# Reading an Antibody Interface on the K Structural Protein

The starting design was an antibody Fv, made of VH and VL chains, modelled against the K structural protein or one domain of it.

Target sequence: MDLNLKVESFTQDRRDWLGSAHGTDAPVSVTLDVSKFTKATHYPDGYIKSGLPLGKITTGGKYGPYDDTATDGRQTLVGFLFTAQDVDARKVASTSVVGSMLIHCFIREAKLPVAVDAAGKTDVAGRIIFV

Starting design: VH: DVQLQESGPSLVKPSQTLSLTCSVTGDSISLYFWSWIRKFPGNRLEYMGYVFFGSDTSYNPSLKSRISITRDTSKNQYYLDLNSVTTEDTATYYCANALKQYWGQGTLVTVSA VL: DIVLTQSPATLSVTPGNSVSLSCRASQSVNTALHWYQQKSHESPRLLIKYASTRASGIPSRFRGRGRGTRFRLSINSVETEDFGMYFCQQFRNETFTFGGGTKLEIK

The predicted pose of the binder on its target:
């Protein structure tokens, strides 16, 4: 457990990327490896926005940003971060953050914080629908 | 390699319930959208509905009062029940996850007296 | 509900010629639209995903384009194996409606 994790409401994170309520009642618990995230790209305001596309890091089973060019497992899209994560609040003690991920849902593609390519859409075909 | 197979009666009398089973092999049904689609004489396709993770469903509004789609993940099967059928329900019925290009062979169901 | 209107209903073509099939939505579906082919006595086959991406194993003579309310499927140099029914399907919302289909036939 990350003792510096502050589970606070990020009222500015509106989840506009959700296309429906389907799948939002049972997100999967995940541990994010913050070392795989870039501040300028993923948390310029100090938090990782919900809707970030995620891939699973094969070694250790943590999650990082989907990256089709990666070779550590993140090249395969798995799901989307459900709850925004405050990264600046935990940089003192840990590079791991516990969060939640949607693996079956409707996604408003244009509202995602980071775009998903055709390869990523193929990875989740049949359980995640882009609208 | 994923396969879908419809099973059930080929003849149903008016006012009865049409019940079909889709058996899925090669993948678990627990994660995906699993749908029923029918093709009428004259080649029109109609989306009927789906069952989704957590047994959530969505139905075509024109069928909403008569349709039920359920699943049994222990058997890797999902089901169609269409109540109060009429001759206008005569069609070839498909189970499918069309978004991942999995389709069953289709089964012709005739509704007649 | 979103209504998809496909035109023409029937399209007669000589093999080797190119054709374009239309699908119009009653309201915007962005790119949430697939194209299917169904030959006689077969199940439908996914051709084009998300308006423009060919499904695995689909020949390059099939091309999809469009966004919003107007979509087209083009077939360059139609081959005899291409004859059959073509359907568009939208999935912008929870109801995955189909178009009425276009029959592509030899002539």
């Amino acid at each position: 457990m990350d003792l510096n994790l502050k589970v606070e409401s990020f009222t500015q994170d509106r989840r506009d990327w959700l296309g429906s309520a389907h799948g939002t009642d049972a997100p999967v618990s995940v541990t994010l490896d913050v070392s795989k995230f870039t501040k300028a790209t993923h948390y310029p305001d100090g938090y990782i926005k919900s809707g970030l596309p995620l891939g699973k890091i094969t070694t250790g089973g943590k999650y990082g940003p989907y990256d089709d060019t990666a070779t550590d497992g993140r090249q395969t899209l798995v799901g989307f971060l459900f709850t925004a994560q405050d990264v600046d609040a935990r940089k003192v003690a840990s590079t791991s953050v516990v969060g939640s991920m949607l693996i079956h849902c409707f996604i408003r593609e244009a509202k995602l914080p980071v775009a998903v390519d055709a390869a990523g859409k193929t990875d989740v075909a049949g359980r995640i629908i882009f609208v | 390699d994923v396969q879908l197979q419809e099973s059930g009666p080929s003849l149903v009398k008016p006012s009865q319930t049409l019940s079909l089973t889709c058996s899925v092999t090669g993948d678990s049904i627990s994660l995906y959208f699993w749908s029923w689609i029918r093709k009428f004489p004259g080649n029109r396709l109609e989306y009927m509905g789906y069952v989704f993770f957590g047994s959530d469903t969505s139905y075509n509004p024109s069928l909403k009062s008569r349709i039920s789609i359920t699943r049994d993940t222990s058997k890797n099967q999902y089901y169609l029940d269409l109540n109060s059928v009429t001759t206008e329900d005569t069609a070839t019925y498909y189970c499918a996850n069309a978004l991942k290009q999995y389709w069953g062979q289709g089964t012709l169901v005739t509704v007649s007296a | 509900d979103i209504v998809l209107t496909q035109s023409p209903a029937t399209l007669s073509v000589t093999p080797g010629n190119s054709v374009s099939l239309s699908c119009r939505a009653s309201q915007s579906v962005n790119t949430a639209l697939h194209w299917y082919q169904q030959k006689s006595h077969e199940s439908p086959r996914l051709l084009i995903k998300y308006a423009s991406t060919r499904a695995s194993g689909i020949p390059s003579r099939f091309r999809g384009r469009g966004r919003g309310t107007r979509f087209r499927l083009s077939i360059n140099s139609v081959e005899t194996e291409d004859f059959g029914m073509y359907f568009c399907q939208q999935f912008r919302n929870e109801t995955f409606t189909f178009g009425g289909g276009t029959k592509l036939e030899i002539k």

Every structure and outcome here came from computational prediction, and none was measured in an assay. Residues are numbered sequentially along each chain, not by an antibody scheme.

The Fv sat across the target strands Cys105–Phe106 and Ile128–Val131 and the neighbouring loops. In CDR-H1, VH Tyr32 lay against target Gly126 and Arg127, while VH Phe33 touched target Phe106, Arg127 and Ile129 and shared a backbone hydrogen bond with target Gly126. CDR-H2 gathered around target His22 and His104. VH Leu99, VL Phe91 and VL Phe96 met target Ile129, and VL Lys49 and Tyr50 reached the target helix at Thr122 and Lys121, respectively.

Each variant was made from, and compared with, the best design so far, called the parent.

## 1. VH Tyr32Met/VH Thr57Leu/VL Phe96Met

With these mutations, the variant likely ranked far below the parent as a binder. In the parent, VH Tyr32 covered target Gly126 and Arg127, VL Phe96 lay against target Phe106 and Ile129, and VH Thr57 only grazed target His22. The variant could not be placed reliably. Trading flat rings for flexible methionines may have loosened the packing, but no single mutation could be blamed.

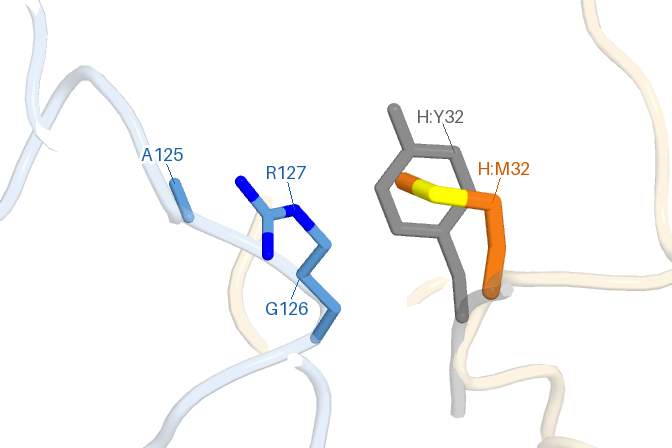
VH Tyr32Met, laid onto the parent's pose near target Ala125, Gly126 and Arg127, with the old side chain gray, the new one orange and target residues blue. Dashes in these pictures mark polar contacts in a single prediction; the description keeps to bonds found in a majority of the models.

## 2. VH Phe53Ala/VL Thr31Ser/VL Thr95His

As modelled, this combination appeared to enhance binding, and it became the parent. Shortening VH Phe53 gave up target Ala26 but kept contact with target His104. VL position 31 lost a glancing contact with target Glu109, and VL position 95 made no lasting contact before or after. Nearby, VL Glu94 left target Phe106. A smaller side chain may have eased crowding beside target His104, though the contacts did not explain the gain.

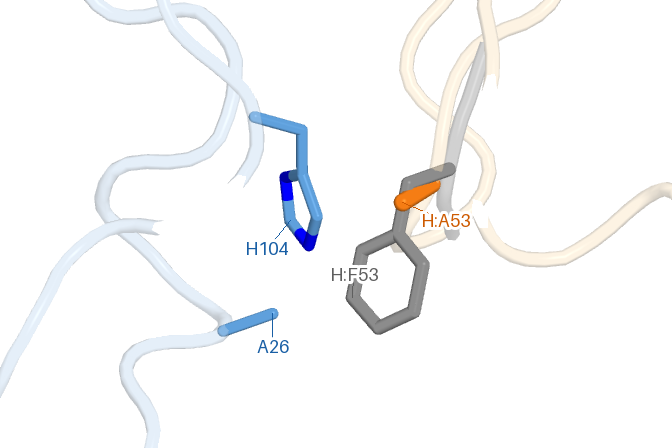
VH Phe53Ala with target Ala26 and His104.

## 3. VH Leu31Arg/Ala53Tyr/Ser55Gly

These mutations produced far looser predicted binding than the parent's. VH Leu31 had brushed target Ile103, His104 and Arg127, VH Ala53 had rested on target His104, and VH Ser55 had no stable partner. No dependable pose emerged. Arginine near target Arg127 could have introduced repulsion, and tyrosine could have crowded target His104.

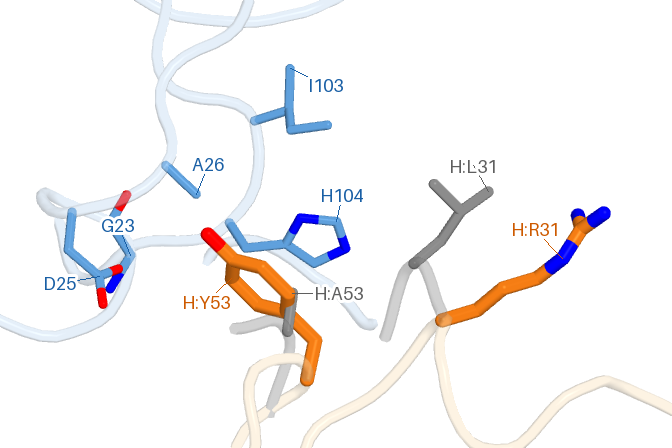
VH Leu31Arg/Ala53Tyr with target Asp25, Ala26, Ile103 and His104.

## 4. VH Tyr32Ser/VH Asp56Ser/VL Ala32Tyr

What this variant did to computed binding was reduce it sharply. Its placement was uncertain, leaving only the old contacts as evidence. The serines removed the VH Tyr32 ring from target Gly126 and Arg127, and the VH Asp56 carboxylate that had hydrogen-bonded to target His22 and the Gly23 backbone, despite lying near target Asp25. Tyrosine added bulk where VL Ala32 had fitted against target Val131. Any of these changes could have contributed.

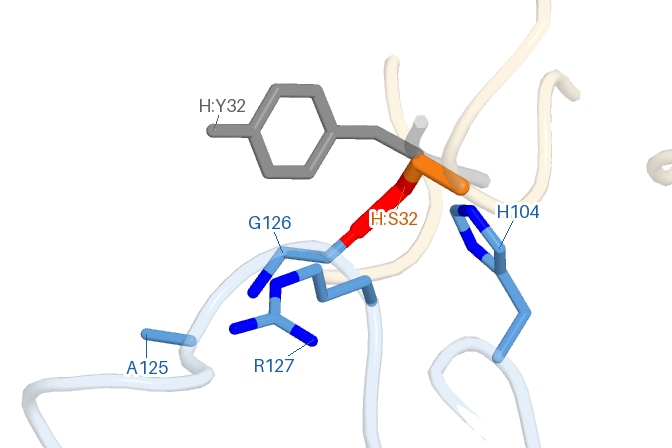
VH Tyr32Ser with target His104, Ala125, Gly126 and Arg127.

## 5. VH Ser55Gly

With VH Ser55Gly alone, the binder likely ranked above the parent, and the mutation was carried forward. Neither residue held a contact with the target, but the neighbours shifted. VH Phe52 gained target Phe106, VH Phe33 moved from target Phe106 and Arg127 onto Gly126, and VL Phe96 left target Ile129. Glycine allows backbone angles that other residues resist, so CDR-H2 may have settled differently. This also suggested that the loss in variant 3 involved its other mutations.

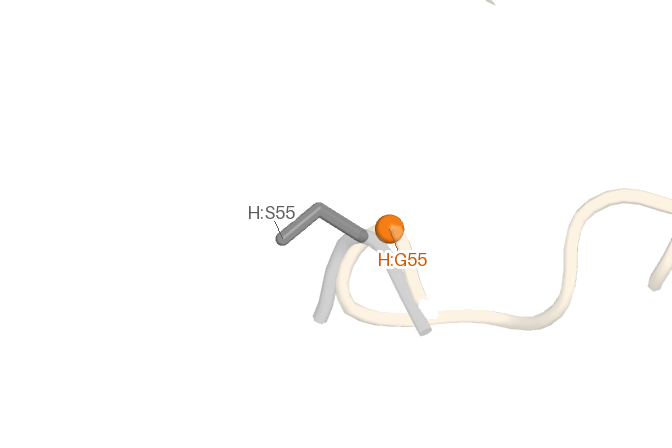
VH Ser55Gly, with no target residue close enough to draw.

## 6. VH Ala53Val/VH Lys100Glu/VL Phe96Leu

In the model, this set appeared to impair binding severely. VH Val53 still touched target His104, and VH Glu100 kept target Ala125 while adding packing and a hydrogen bond to the target Gly126 backbone. VL Leu96, however, lost the contact with target Phe106. VH Phe33 and Tyr50 moved onto that ring, while VH Phe52 left it and target Cys105. Disturbed aromatic packing was a plausible cause, although the charge reversal could also have mattered.

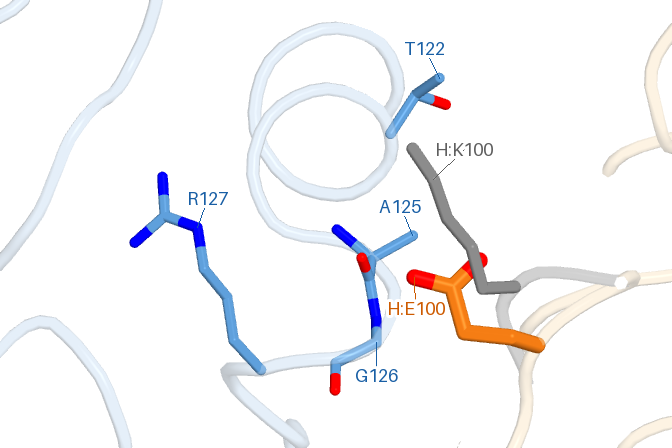
VH Lys100Glu with target Thr122, Ala125, Gly126 and Arg127.

## 7. VH Phe33Thr

Compared with the parent, VH Phe33Thr produced much looser predicted binding. Phenylalanine had lain against target Gly126 and Ile129, with a backbone hydrogen bond to the former, whereas the variant had no trustworthy pose. Threonine has the same backbone groups, so the ring probably helped hold that bond in position.

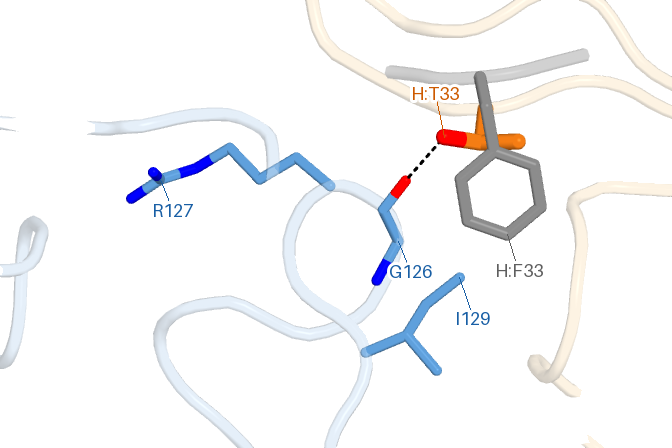
VH Phe33Thr with target Gly126, Arg127 and Ile129.

## 8. VH Leu31Tyr/Tyr32Ala/Phe33Ile

The expected effect of this variant was to reduce binding greatly. In the parent, this stretch bridged two target loops: the VH Leu31 backbone bonded to target His104, while VH Tyr32 and Phe33 covered target Gly126. The new contacts could not be assigned with confidence. Losing both rings probably undermined the bridge, in keeping with variant 7.

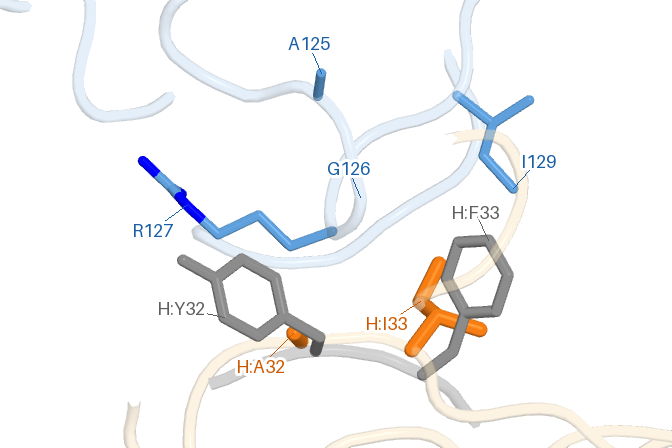
VH Tyr32Ala/Phe33Ile with target Ala125, Gly126, Arg127 and Ile129.

## 9. VH Ser30His

With VH Ser30His, the binder likely ranked far below the parent. The backbones of VH positions 30 and 31 both lost their hydrogen bonds to target His104, and VH Phe52 slipped off target Phe106. The larger side chain may have displaced the loop, a reminder that backbone contacts can depend on side-chain identity.

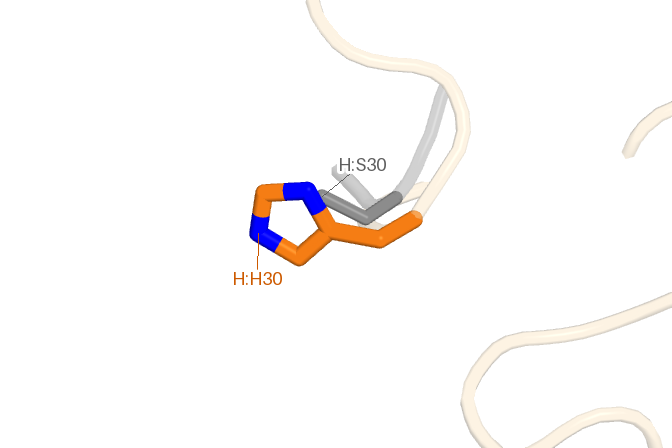
VH Ser30His, with no target residue near enough to show.

## 10. VH Leu99Phe

Modelled on its own, VH Leu99Phe appeared to enhance binding, and this variant became the parent. Both side chains pressed against target Ile129, and VH Phe33 now regained target Arg127. The broader ring probably filled the space over the nonpolar isoleucine more completely.

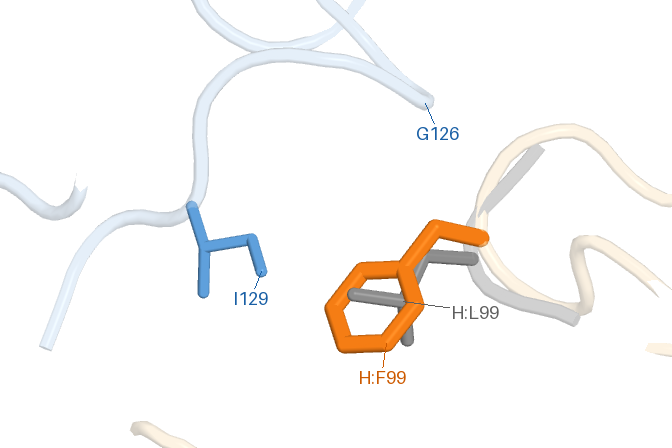
VH Leu99Phe with target Gly126 and Ile129.

## 11. VL Arg92Phe

VL Arg92Phe produced looser computed binding than the parent's. Like the arginine, phenylalanine only skimmed target Val131. Elsewhere, VH Tyr32 gained target Arg127, and VH Asp56 lost its packing against target His22. The added hydrophobic surface apparently found little to cover, though the local contacts did not explain the decline.

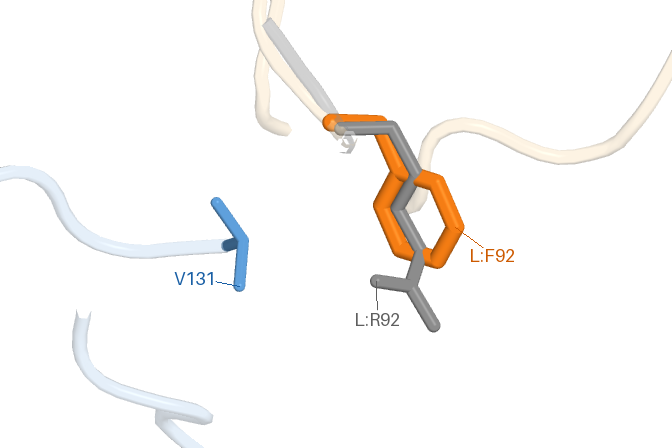
VL Arg92Phe with target Val131.

## 12. VH Ser30Asp/Leu31Val/Phe33Trp

What these mutations did to predicted binding was reduce it steeply. VH Ser30 and Leu31 had held target His104 through their backbones, and VH Phe33 had spanned target Gly126, Arg127 and Ile129. No convincing arrangement replaced this one. Tryptophan may have been too large, or aspartate and branched valine may have reshaped the loop.

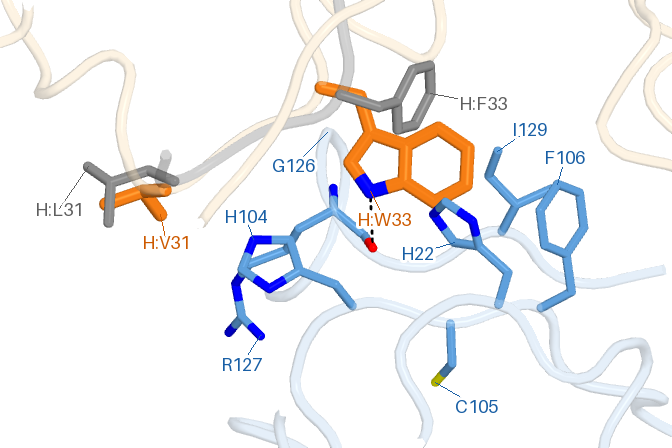
VH Leu31Val/Phe33Trp with target His104, Phe106, Gly126, Arg127 and Ile129.

## 13. VL Phe96Tyr

With VL Phe96Tyr, the binder likely ranked far below the parent. Phenylalanine had rested against target Phe106, but the variant could not be positioned with confidence. Tyrosine adds only a hydroxyl, which suggested that this nonpolar spot lacked either the room or a hydrogen-bond partner for it.

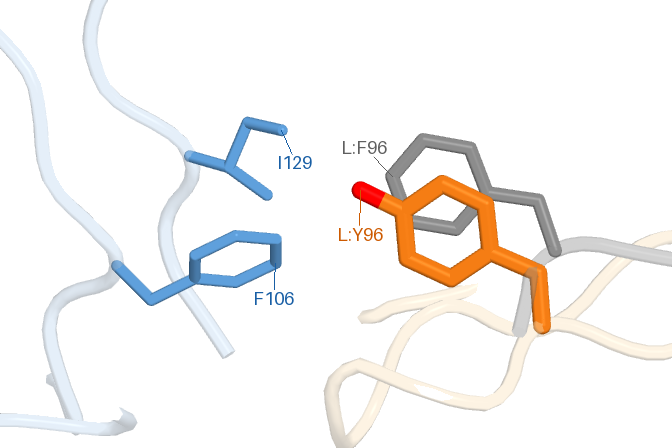
VL Phe96Tyr with target Phe106 and Ile129.

## 14. VH Phe99Thr

When modelled, VH Phe99Thr appeared to impair binding greatly. Threonine gave up target Ile129 and hydrogen-bonded to the backbone of target Gly126, which VH Lys100 now also touched. The polar contact apparently could not repay the lost packing. The order of phenylalanine, then leucine, then threonine fitted a preference for hydrophobic bulk.

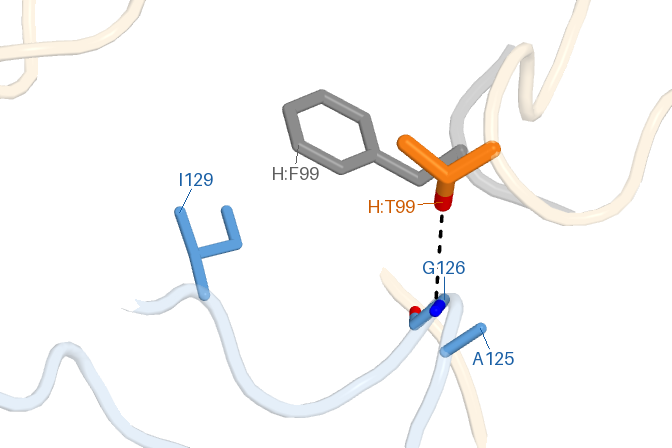
VH Phe99Thr with target Ala125, Gly126 and Ile129.

## 15. VH Tyr32Arg

Against the parent, VH Tyr32Arg produced far looser predicted binding. Arginine kept the contact with target Gly126 and added a hydrogen bond to the target Ala125 backbone, while VL Glu94 gained packing and a hydrogen bond with target Ser20. These gains did not explain the outcome. A flexible cation near target Arg127 may have suited the site less well than a neutral ring.

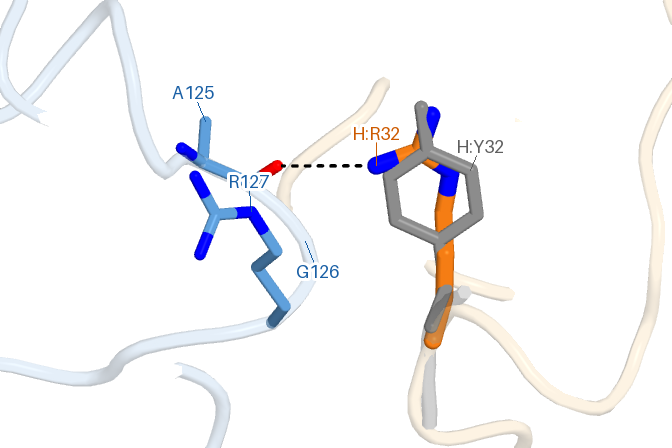
VH Tyr32Arg with target Ala125, Gly126 and Arg127.

## The final design and what the target favored

The best design was variant 10, which carried VH Phe53Ala/Ser55Gly/Leu99Phe and VL Thr31Ser/Thr95His. It was predicted to bind far better than the start, and its interface was modelled with confidence.

Final design: VH: DVQLQESGPSLVKPSQTLSLTCSVTGDSISLYFWSWIRKFPGNRLEYMGYVFAGGDTSYNPSLKSRISITRDTSKNQYYLDLNSVTTEDTATYYCANAFKQYWGQGTLVTVSA VL: DIVLTQSPATLSVTPGNSVSLSCRASQSVNSALHWYQQKSHESPRLLIKYASTRASGIPSRFRGRGRGTRFRLSINSVETEDFGMYFCQQFRNEHFTFGGGTKLEIK

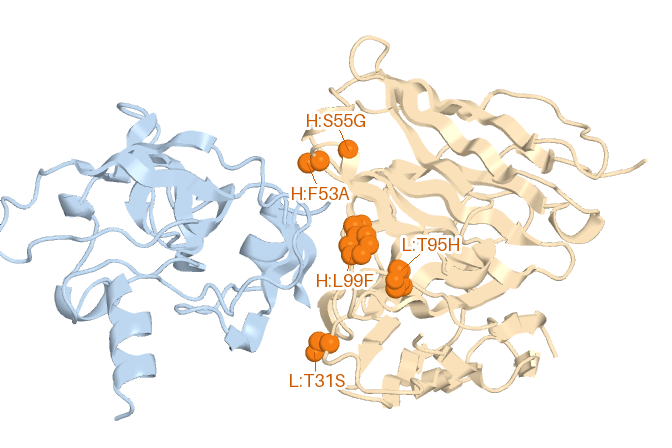
The final complex, with the target pale blue, the binder pale orange and side chains that differ from the start as orange spheres.

The predictions favored aromatic cover for the target's hydrophobic strands: VH Phe33, VH Phe99 and VL Phe91 on target Ile129, and VH Phe52 and VL Phe96 on target Phe106. Single mutations supported phenylalanine at VH 33, VH 99 and VL 96. The roles of VH Phe52 and VL Phe91 rested on contacts alone, as did those of the surrounding hydrogen bonds, from VH Asn97 to target Gly126 and from VL Lys49, Tyr50 and Glu94 to target Thr122, Phe130 and His22, respectively.

They also favored an intact CDR-H1, with a small serine at VH 30, tyrosine at VH 32, and the backbone bonded to target His104 and Gly126. In CDR-H2 they preferred glycine at VH 55 and, less certainly, alanine at VH 53. They argued against bulk at VH 30, arginine at VH 32, a hydrophobic ring at peripheral VL 92, and polar groups in the aromatic core, even where these offered a new hydrogen bond.